# A Helical Minibinder on a Bacterial Nuclease

The surface covered by the binder joined a helical face, rich in both nonpolar and charged side chains, to a neighbouring stretch of strand and loop. It belonged to a putative pre-16S rRNA nuclease from Alphaproteobacteria.

Target sequence: MPSAIVPLEELQPLLRYRQRLLGLDLGSKTIGLALSDVERRIATPFETIRRSKFRDDAARLAKLIADFDVGALVIGLPLNMDGSLGPRAQATRAFARNLASLFATLPSGPGITFWDERLSTAAVTRFLIEQDASRARRAAIIDKMAAAYILQGALDRLARLADPERLS

Starting binder: QEFSEEFLEKVVKKFKKEYKKLKKKNPDSAYDEFLLFFFLFFFELFLALGEKISDESIFKFWEKVMIRMKEFIESQ

Folding the sequences together gives this model.
């Protein structure tokens, strides 16, 4: 299946047995990354890419996708609270479209989906952290942790979709 | 250098107690509130120990605690 941007609800049929998901927290200077386990239950902070040219960043992602058998990317979508697209959300969508176009030339590229950060506490958590925004050391880890929070929300949603009668 | 099993058990016990309170108060939001509490705990843990302990060690501890809590929550 070529790489495509799909709704989260359509992701599960595209995933092969024991493929991982990769969560992305896209910033202007960095991309925070988190990885799921092979059962897609737990998200863990992984690493941070310092952004450069798009093709270099995409190559770094492509290597991680291959090394960890990643079936889909979950990209946090930082919508305004009223649901409108701000500059960050517009940039996030543009980045995803560029990845999808590049990965579509591959015979087996990952799916790409967005996680609406308003659907979980991720938006509240990021807001609170950004309000206390003075320490560079804290900034160095926040991207990875935010990516894990985003990915965990998506993993939990996928699990509920697979078993809609299960209660949390 | 690495978190002890004693500390892991202590932290897991604290999270289990907190989750039980959250579930009793509002079962529909308990997991989401737990997840927020989990994230804030690890954020504070990183701020307190991040210069003394490697990121990898903190992330391994994150995973261990979450595994234990997922097992607990699913057994409820």
């Amino acid at each position: 299946m070529p790489s495509a941007i799909v709704p989260l609800e359509e992701l599960q049929p595209l995933l092969r047995y024991r493929q991982r998901l990769l969560g992305l927290d896209l910033g202007s200077k960095t991309i925070g990354l988190a990885l799921s386990d092979v059962e897609r239950r737990i998200a863990t902070p992984f690493e941070t890419i310092r952004r450069s040219k798009f093709r270099d960043d995409a190559a770094r992602l492509a290597k991680l996708i291959a090394d960890f058998d990643v079936g889909a990317l979950v990209i946090g979508l930082p919508l305004n609270m009223d649901g409108s697209l701000g500059p960050r959300a517009q940039a996030t969508r543009a980045f995803a479209r560029n990845l999808a176009s590049l990965f579509a030339t591959l015979p087996s590229g990952p799916g790409i989906t967005f996680w609406d950060e308003r659907l979980s506490t991720a938006a509240v958590t990021r807001f609170l952290i950004e309000q206390d925004a003075s320490r560079a050391r804290r900034a160095a880890i926040i991207d990875k942790m935010a990516a894990a929070y985003i990915l965990q929300g998506a993993l939990d949603r996928l699990a509920r979709l697979a078993d809609p009668e299960r209660l949390s | 250098q690495e978190f002890s099993e004693e500390f892991l058990e202590k932290v897991v016990k604290k999270f289990k107690k907190e989750y039980k309170k959250l579930k009793k108060k509002n079962p529909d939001s308990a997991y989401d509130e737990f997840l927020l509490f989990f994230f804030l705990f690890f954020f504070e843990l990183f701020l307190a120990l991040g210069e003394k302990i490697s990121d990898e060690s903190i992330f391994k501890f994150w995973e261990k605690v979450m595994i234990r809590m997922k097992e607990f929550i699913e057994s409820q």

The 76-residue binder made contact through its second and third helices. All structures and binding outcomes here were computed, and none was measured. Each trial made substitutions in the parent sequence, the best binder up to that point. Because substitutions came in groups, their individual effects could only be inferred.

## The second helix and its surroundings

In trial 1, with Lys23→Gly, Leu36→His and Phe42→Trp in place, the binder was predicted to bind worse. Leu36 had packed against target Thr125, whereas histidine only grazed target Thr121 and Tyr149. Position 42 still just brushed target Met145, and position 23, in the first helix, made no lasting contact. Lost packing or a helix-destabilizing glycine may have been responsible.

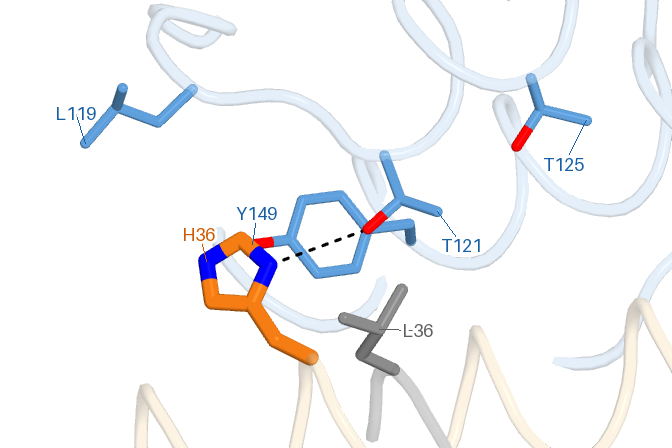
Leu36→His beside target Thr121, Thr125 and Tyr149, with the old side chain gray, the new one orange and target residues blue. Throughout, dashed lines are the polar contacts of just the one model drawn; the text follows the consensus of the predictions, so the two can differ.

In trial 2, Lys23→Arg, Leu35→Asn and Phe43→Gln sharply diminished predicted affinity. Asn35 kept leucine's contact with target Tyr149 but lost Gln152. Gln43 still reached target Ile142 and added Thr125, but both it and binder Phe39 lost target Ile129. Arg23 stayed off the interface. Amides were probably poor replacements for this nonpolar packing.

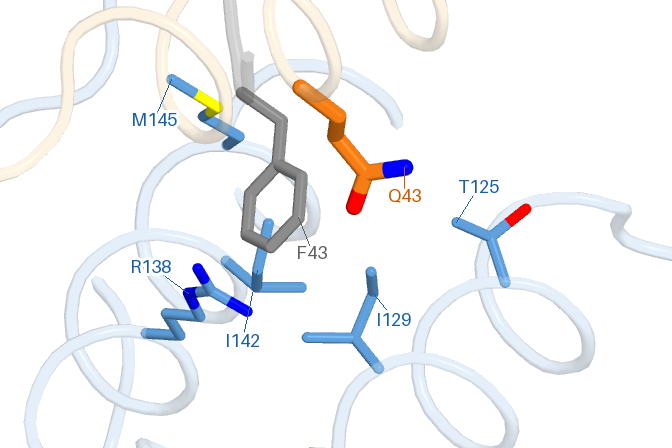
Phe43→Gln near target Thr125, Ile129 and Ile142.

Trial 3 combined Tyr19→Gln, Leu36→Phe and Phe43→Tyr, and the modelled hold was neither tighter nor looser. Phe36 added target Leu128 to its Thr125 contact. Tyr43 kept the ring's packing, reached target Met145 and hydrogen-bonded to target Asp132, while position 19 remained out of contact. The extra contacts brought no net gain, so the parent sequence stood.

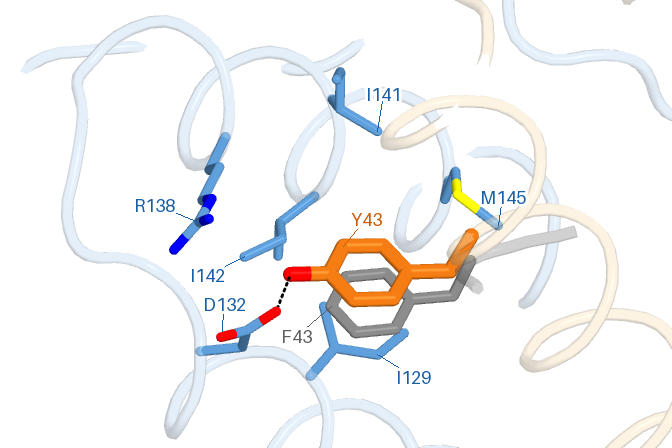
Phe43→Tyr among target Ile129, Asp132, Ile142 and Met145.

In trial 4, Phe42→Tyr, Leu47→Lys and Glu74→Lys were predicted to disfavor complex formation. Lys47 traded packing on target Arg138 for a salt bridge with target Asp132, and Tyr42 remained marginal. In the third helix, Lys74 lost glutamate's salt bridge to target Arg41. Both new positive charges probably suited their arginine-bearing surroundings poorly.

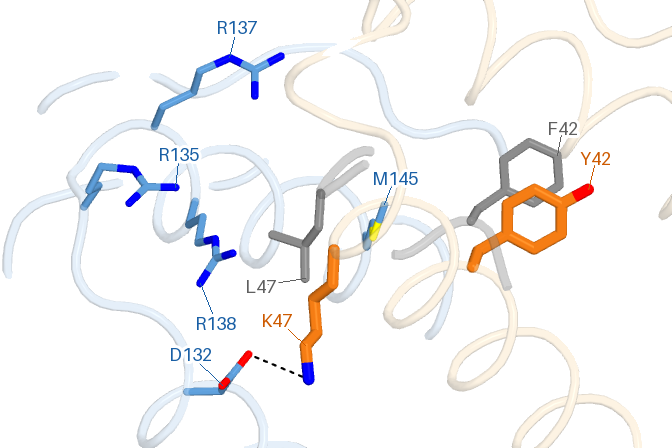
Leu47→Lys and Phe42→Tyr with target Asp132, Arg138 and Met145.

For trial 5, carrying Tyr31→Leu, Phe42→Pro and Ile67→Leu, computed association was strongly disfavored. No reliable pose emerged, so the new contacts were unknown. Leucine could not supply Tyr31's hydrogen bond to target Asp156, and proline may have disrupted the second helix. Leu67 was a milder change to a residue that had rested on target Ile42.

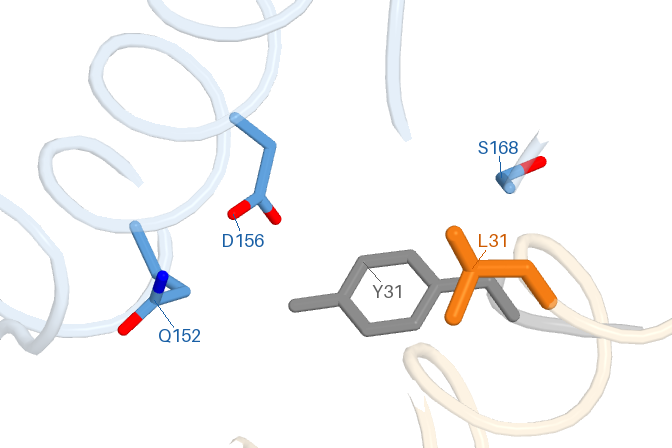
Tyr31→Leu near target Gln152 and Asp156, with the variant laid onto the earlier pose.

## The strand and the charged rim

In trial 6, Asp55→Ile and Phe59→Lys greatly weakened predicted binding. Ile55 could not keep the salt bridge to target Lys144. Phe59 had lain against target Pro45, Ile141 and Lys144; lysine instead hydrogen-bonded to the backbone of target Pro45 and Phe46 and leaned on the latter. These bonds apparently did not repay the lost ring and charge pair.

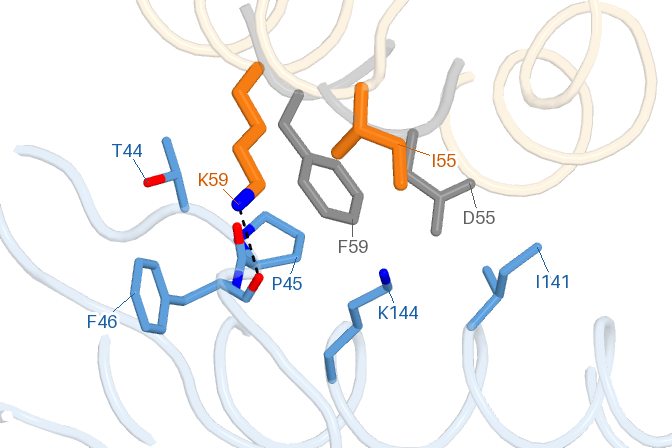
Phe59→Lys and Asp55→Ile beside target Pro45, Phe46, Ile141 and Lys144.

With Leu35→Lys, Leu47→Glu and Glu63→His in trial 7, the binder was expected to bind better. Lys35 exchanged packing for a salt bridge with target Asp156, and Glu47 formed one with target Arg138, where leucine had only packed. Glu63 had scarcely reached target Thr44, but histidine packed against Thr44 and Ile42 and hydrogen-bonded to target Asp37. Better charge matching was a plausible explanation. This became the parent sequence.

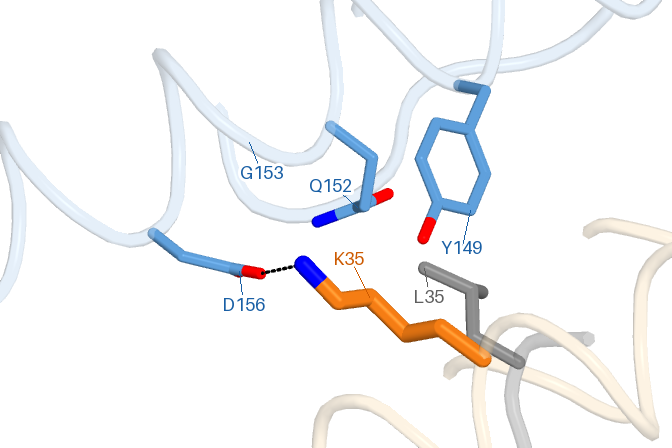
Leu35→Lys near target Tyr149, Gln152 and Asp156.

In trial 8, predicted affinity was retained with Phe39→Met and Ile67→Gln. Flexible, nonpolar methionine covered target Met145 and Tyr149 as the ring had, and Gln67 still rested on target Ile42. Both positions seemed to tolerate some change, but neither substitution was carried forward.

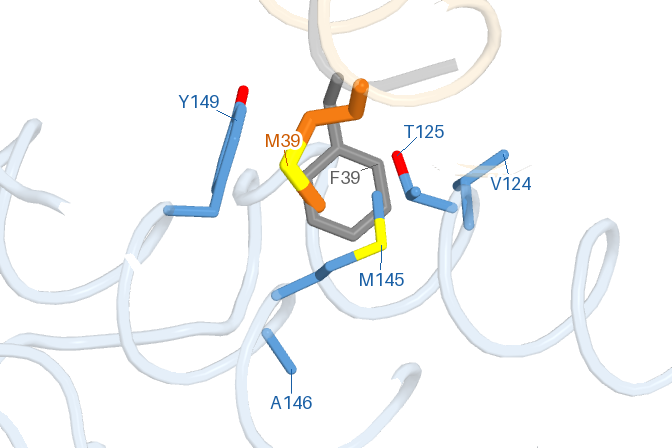
Phe39→Met against target Met145 and Tyr149.

Trial 9 introduced Tyr31→Ser, Gly50→Glu and His63→Asn, and the modelled hold became much looser. Serine, far shorter than tyrosine, lost target Asp156. Asn63 hydrogen-bonded to target Thr44 but gave up histidine's packing and its bond to target Asp37. Glu50 lost a faint contact with target Arg137 and may have strained a loop suited to glycine.

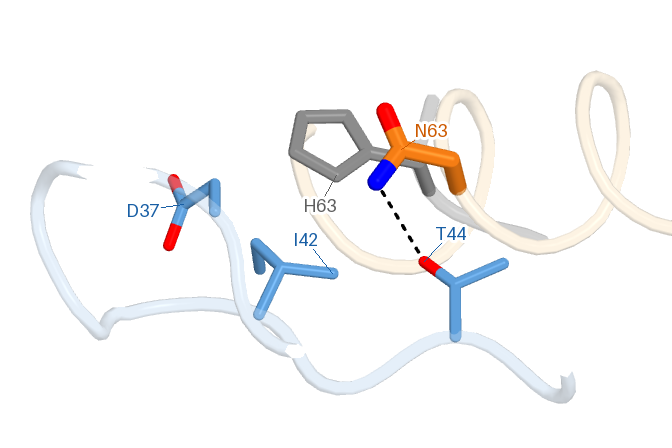
His63→Asn beside target Asp37, Ile42 and Thr44.

In trial 10, Lys35→Phe, Phe43→Trp and Asp55→Ser likely disfavored complex formation, according to the prediction. Phe35 packed on target Tyr149 and Gln152, and Trp43 added target Phe127 to its contacts. However, the salt bridges to target Asp156 and Lys144 both disappeared, which probably outweighed the added packing.

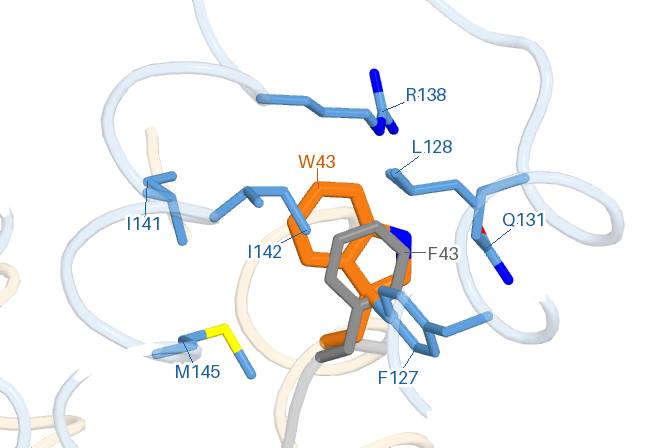
Phe43→Trp among target Phe127, Ile142 and Met145.

For trial 11, carrying Phe7→Ala and Ile67→Ser, computed association was favored over the parent sequence. Position 7 had no persistent target contact before or after. Ser67 largely withdrew from target Ile42, and binder Lys70 also stopped packing there. The contacts did not explain the gain. Both substitutions entered the parent sequence.

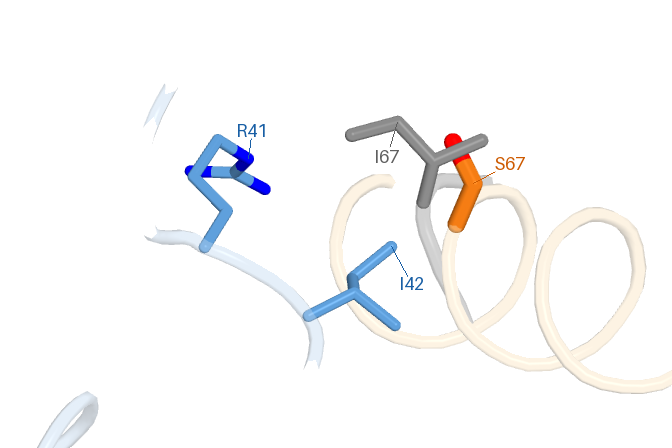
Ile67→Ser beside target Arg41 and Ile42.

## The nonpolar centre

In trial 12, Phe39→Ile, Leu40→Tyr and Trp62→Val greatly weakened predicted binding. Trp62 had packed against target Thr44, Pro45, Met145 and Ala148 while hydrogen-bonding to the backbone of target Ala43. Valine reached only target Ile42. The pose shifted, and although Ile39 and Tyr40 touched more of the target than their predecessors, they apparently could not replace an indole spanning strand and helix.

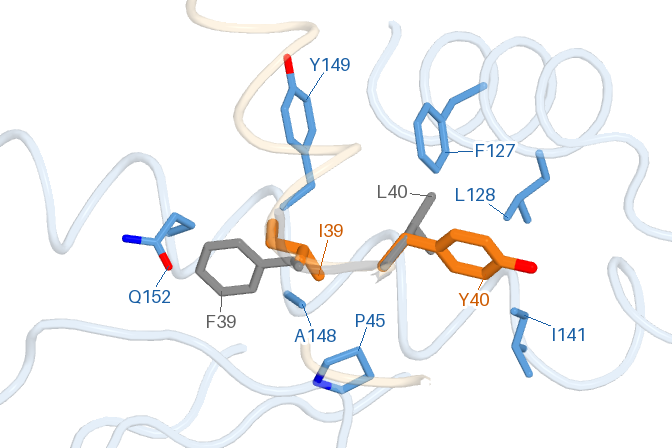
Phe39→Ile and Leu40→Tyr near target Phe127, Ala148 and Tyr149, with the old binder laid onto the new pose.

With Leu36→Val, Phe43→Ile and Phe46→Ala in trial 13, the binder was predicted to bind better. Position 36 moved from target Ala123 to Thr121. Ile43 packed on target Ile142 in place of the ring's broader contacts, and Ala46 still touched target Ile141. Binder Asp55 and Phe59 gained packing on that same isoleucine, although binder His63 lost its hydrogen bond. Smaller side chains may have let the helices settle more comfortably. This became the parent sequence.

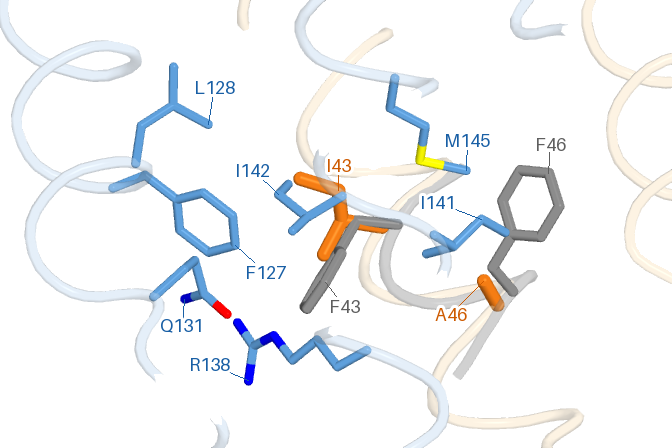
Phe43→Ile and Phe46→Ala against target Ile141, Ile142 and Met145.

## The ends of the third helix

In trial 14, Asp55→Trp and Glu74→Gln diminished predicted affinity. Trp55 packed on target Ile141 and Lys144 but could not pair with the lysine's charge, and neutral Gln74 lost target Arg41. Removing these salt bridges was the likely cost, consistent with earlier trials at both positions.

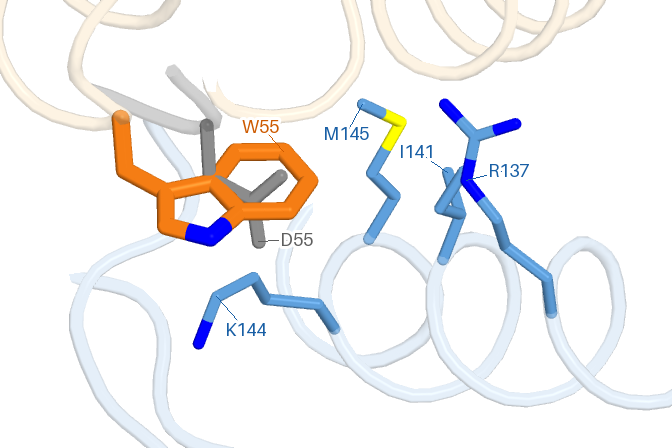
Asp55→Trp beside target Ile141 and Lys144.

Trial 15 made Ile58→His and Lys70→Arg, and the modelled hold was far looser, in a different pose. His58 lost isoleucine's light contact with target Ile141 and Met145. Arg70 kept the salt bridge to target Asp156 and hydrogen-bonded to the backbone of target Arg41, but brought its charge close to that arginine's. Repulsion may have contributed.

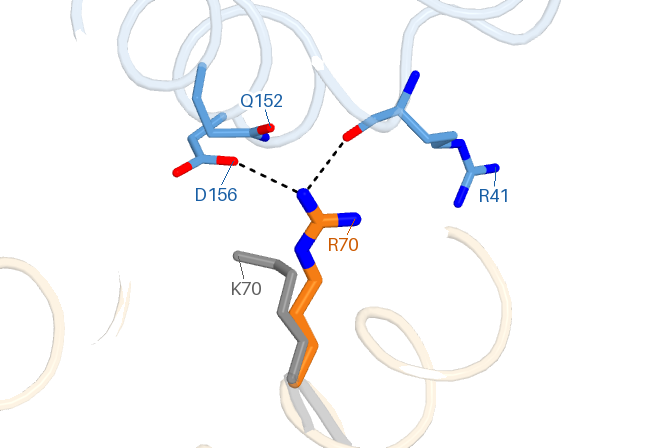
Lys70→Arg near target Arg41 and Asp156, with the old binder laid onto the new pose.

## The whole interface

The best design came from trial 13 and included the substitutions of trials 7 and 11. It was predicted to bind far better than the starting binder, with a confidently modelled interface.

Final binder: QEFSEEALEKVVKKFKKEYKKLKKKNPDSAYDEFKVFFFLFFIELAEALGEKISDESIFKFWHKVMSRMKEFIESQ

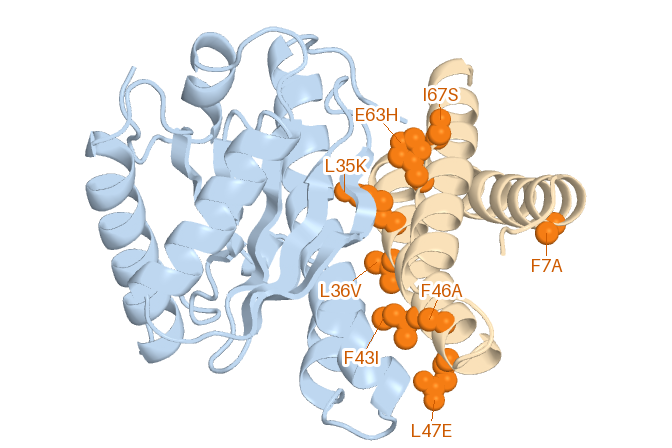
The final complex, with the target pale blue, the binder pale orange and side chains differing from the start as orange spheres.

The predictions favored a nonpolar centre, with binder Trp62 and Phe59 over target Pro45 and the adjoining helix, and phenylalanine or methionine at binder position 39 against target Met145 and Tyr149. Beside these, compact Val36, Ile43 and Ala46 were favored as a group.

At the rim, they favored complementary charge: binder Asp55 facing target Lys144, Glu74 facing target Arg41, and Glu47 near target Arg135 and Arg138. Target Asp156 was best served by binder Tyr31, Lys35 and Lys70. The favored design also kept binder Gly50 by target Arg137 and His63 on target Ile42.

Changes to avoid, each seen only alongside others, included giving up these salt bridges, replacing binder Tyr31, Phe59 or Trp62, putting proline in the second helix, and crowding target arginines with positive charge.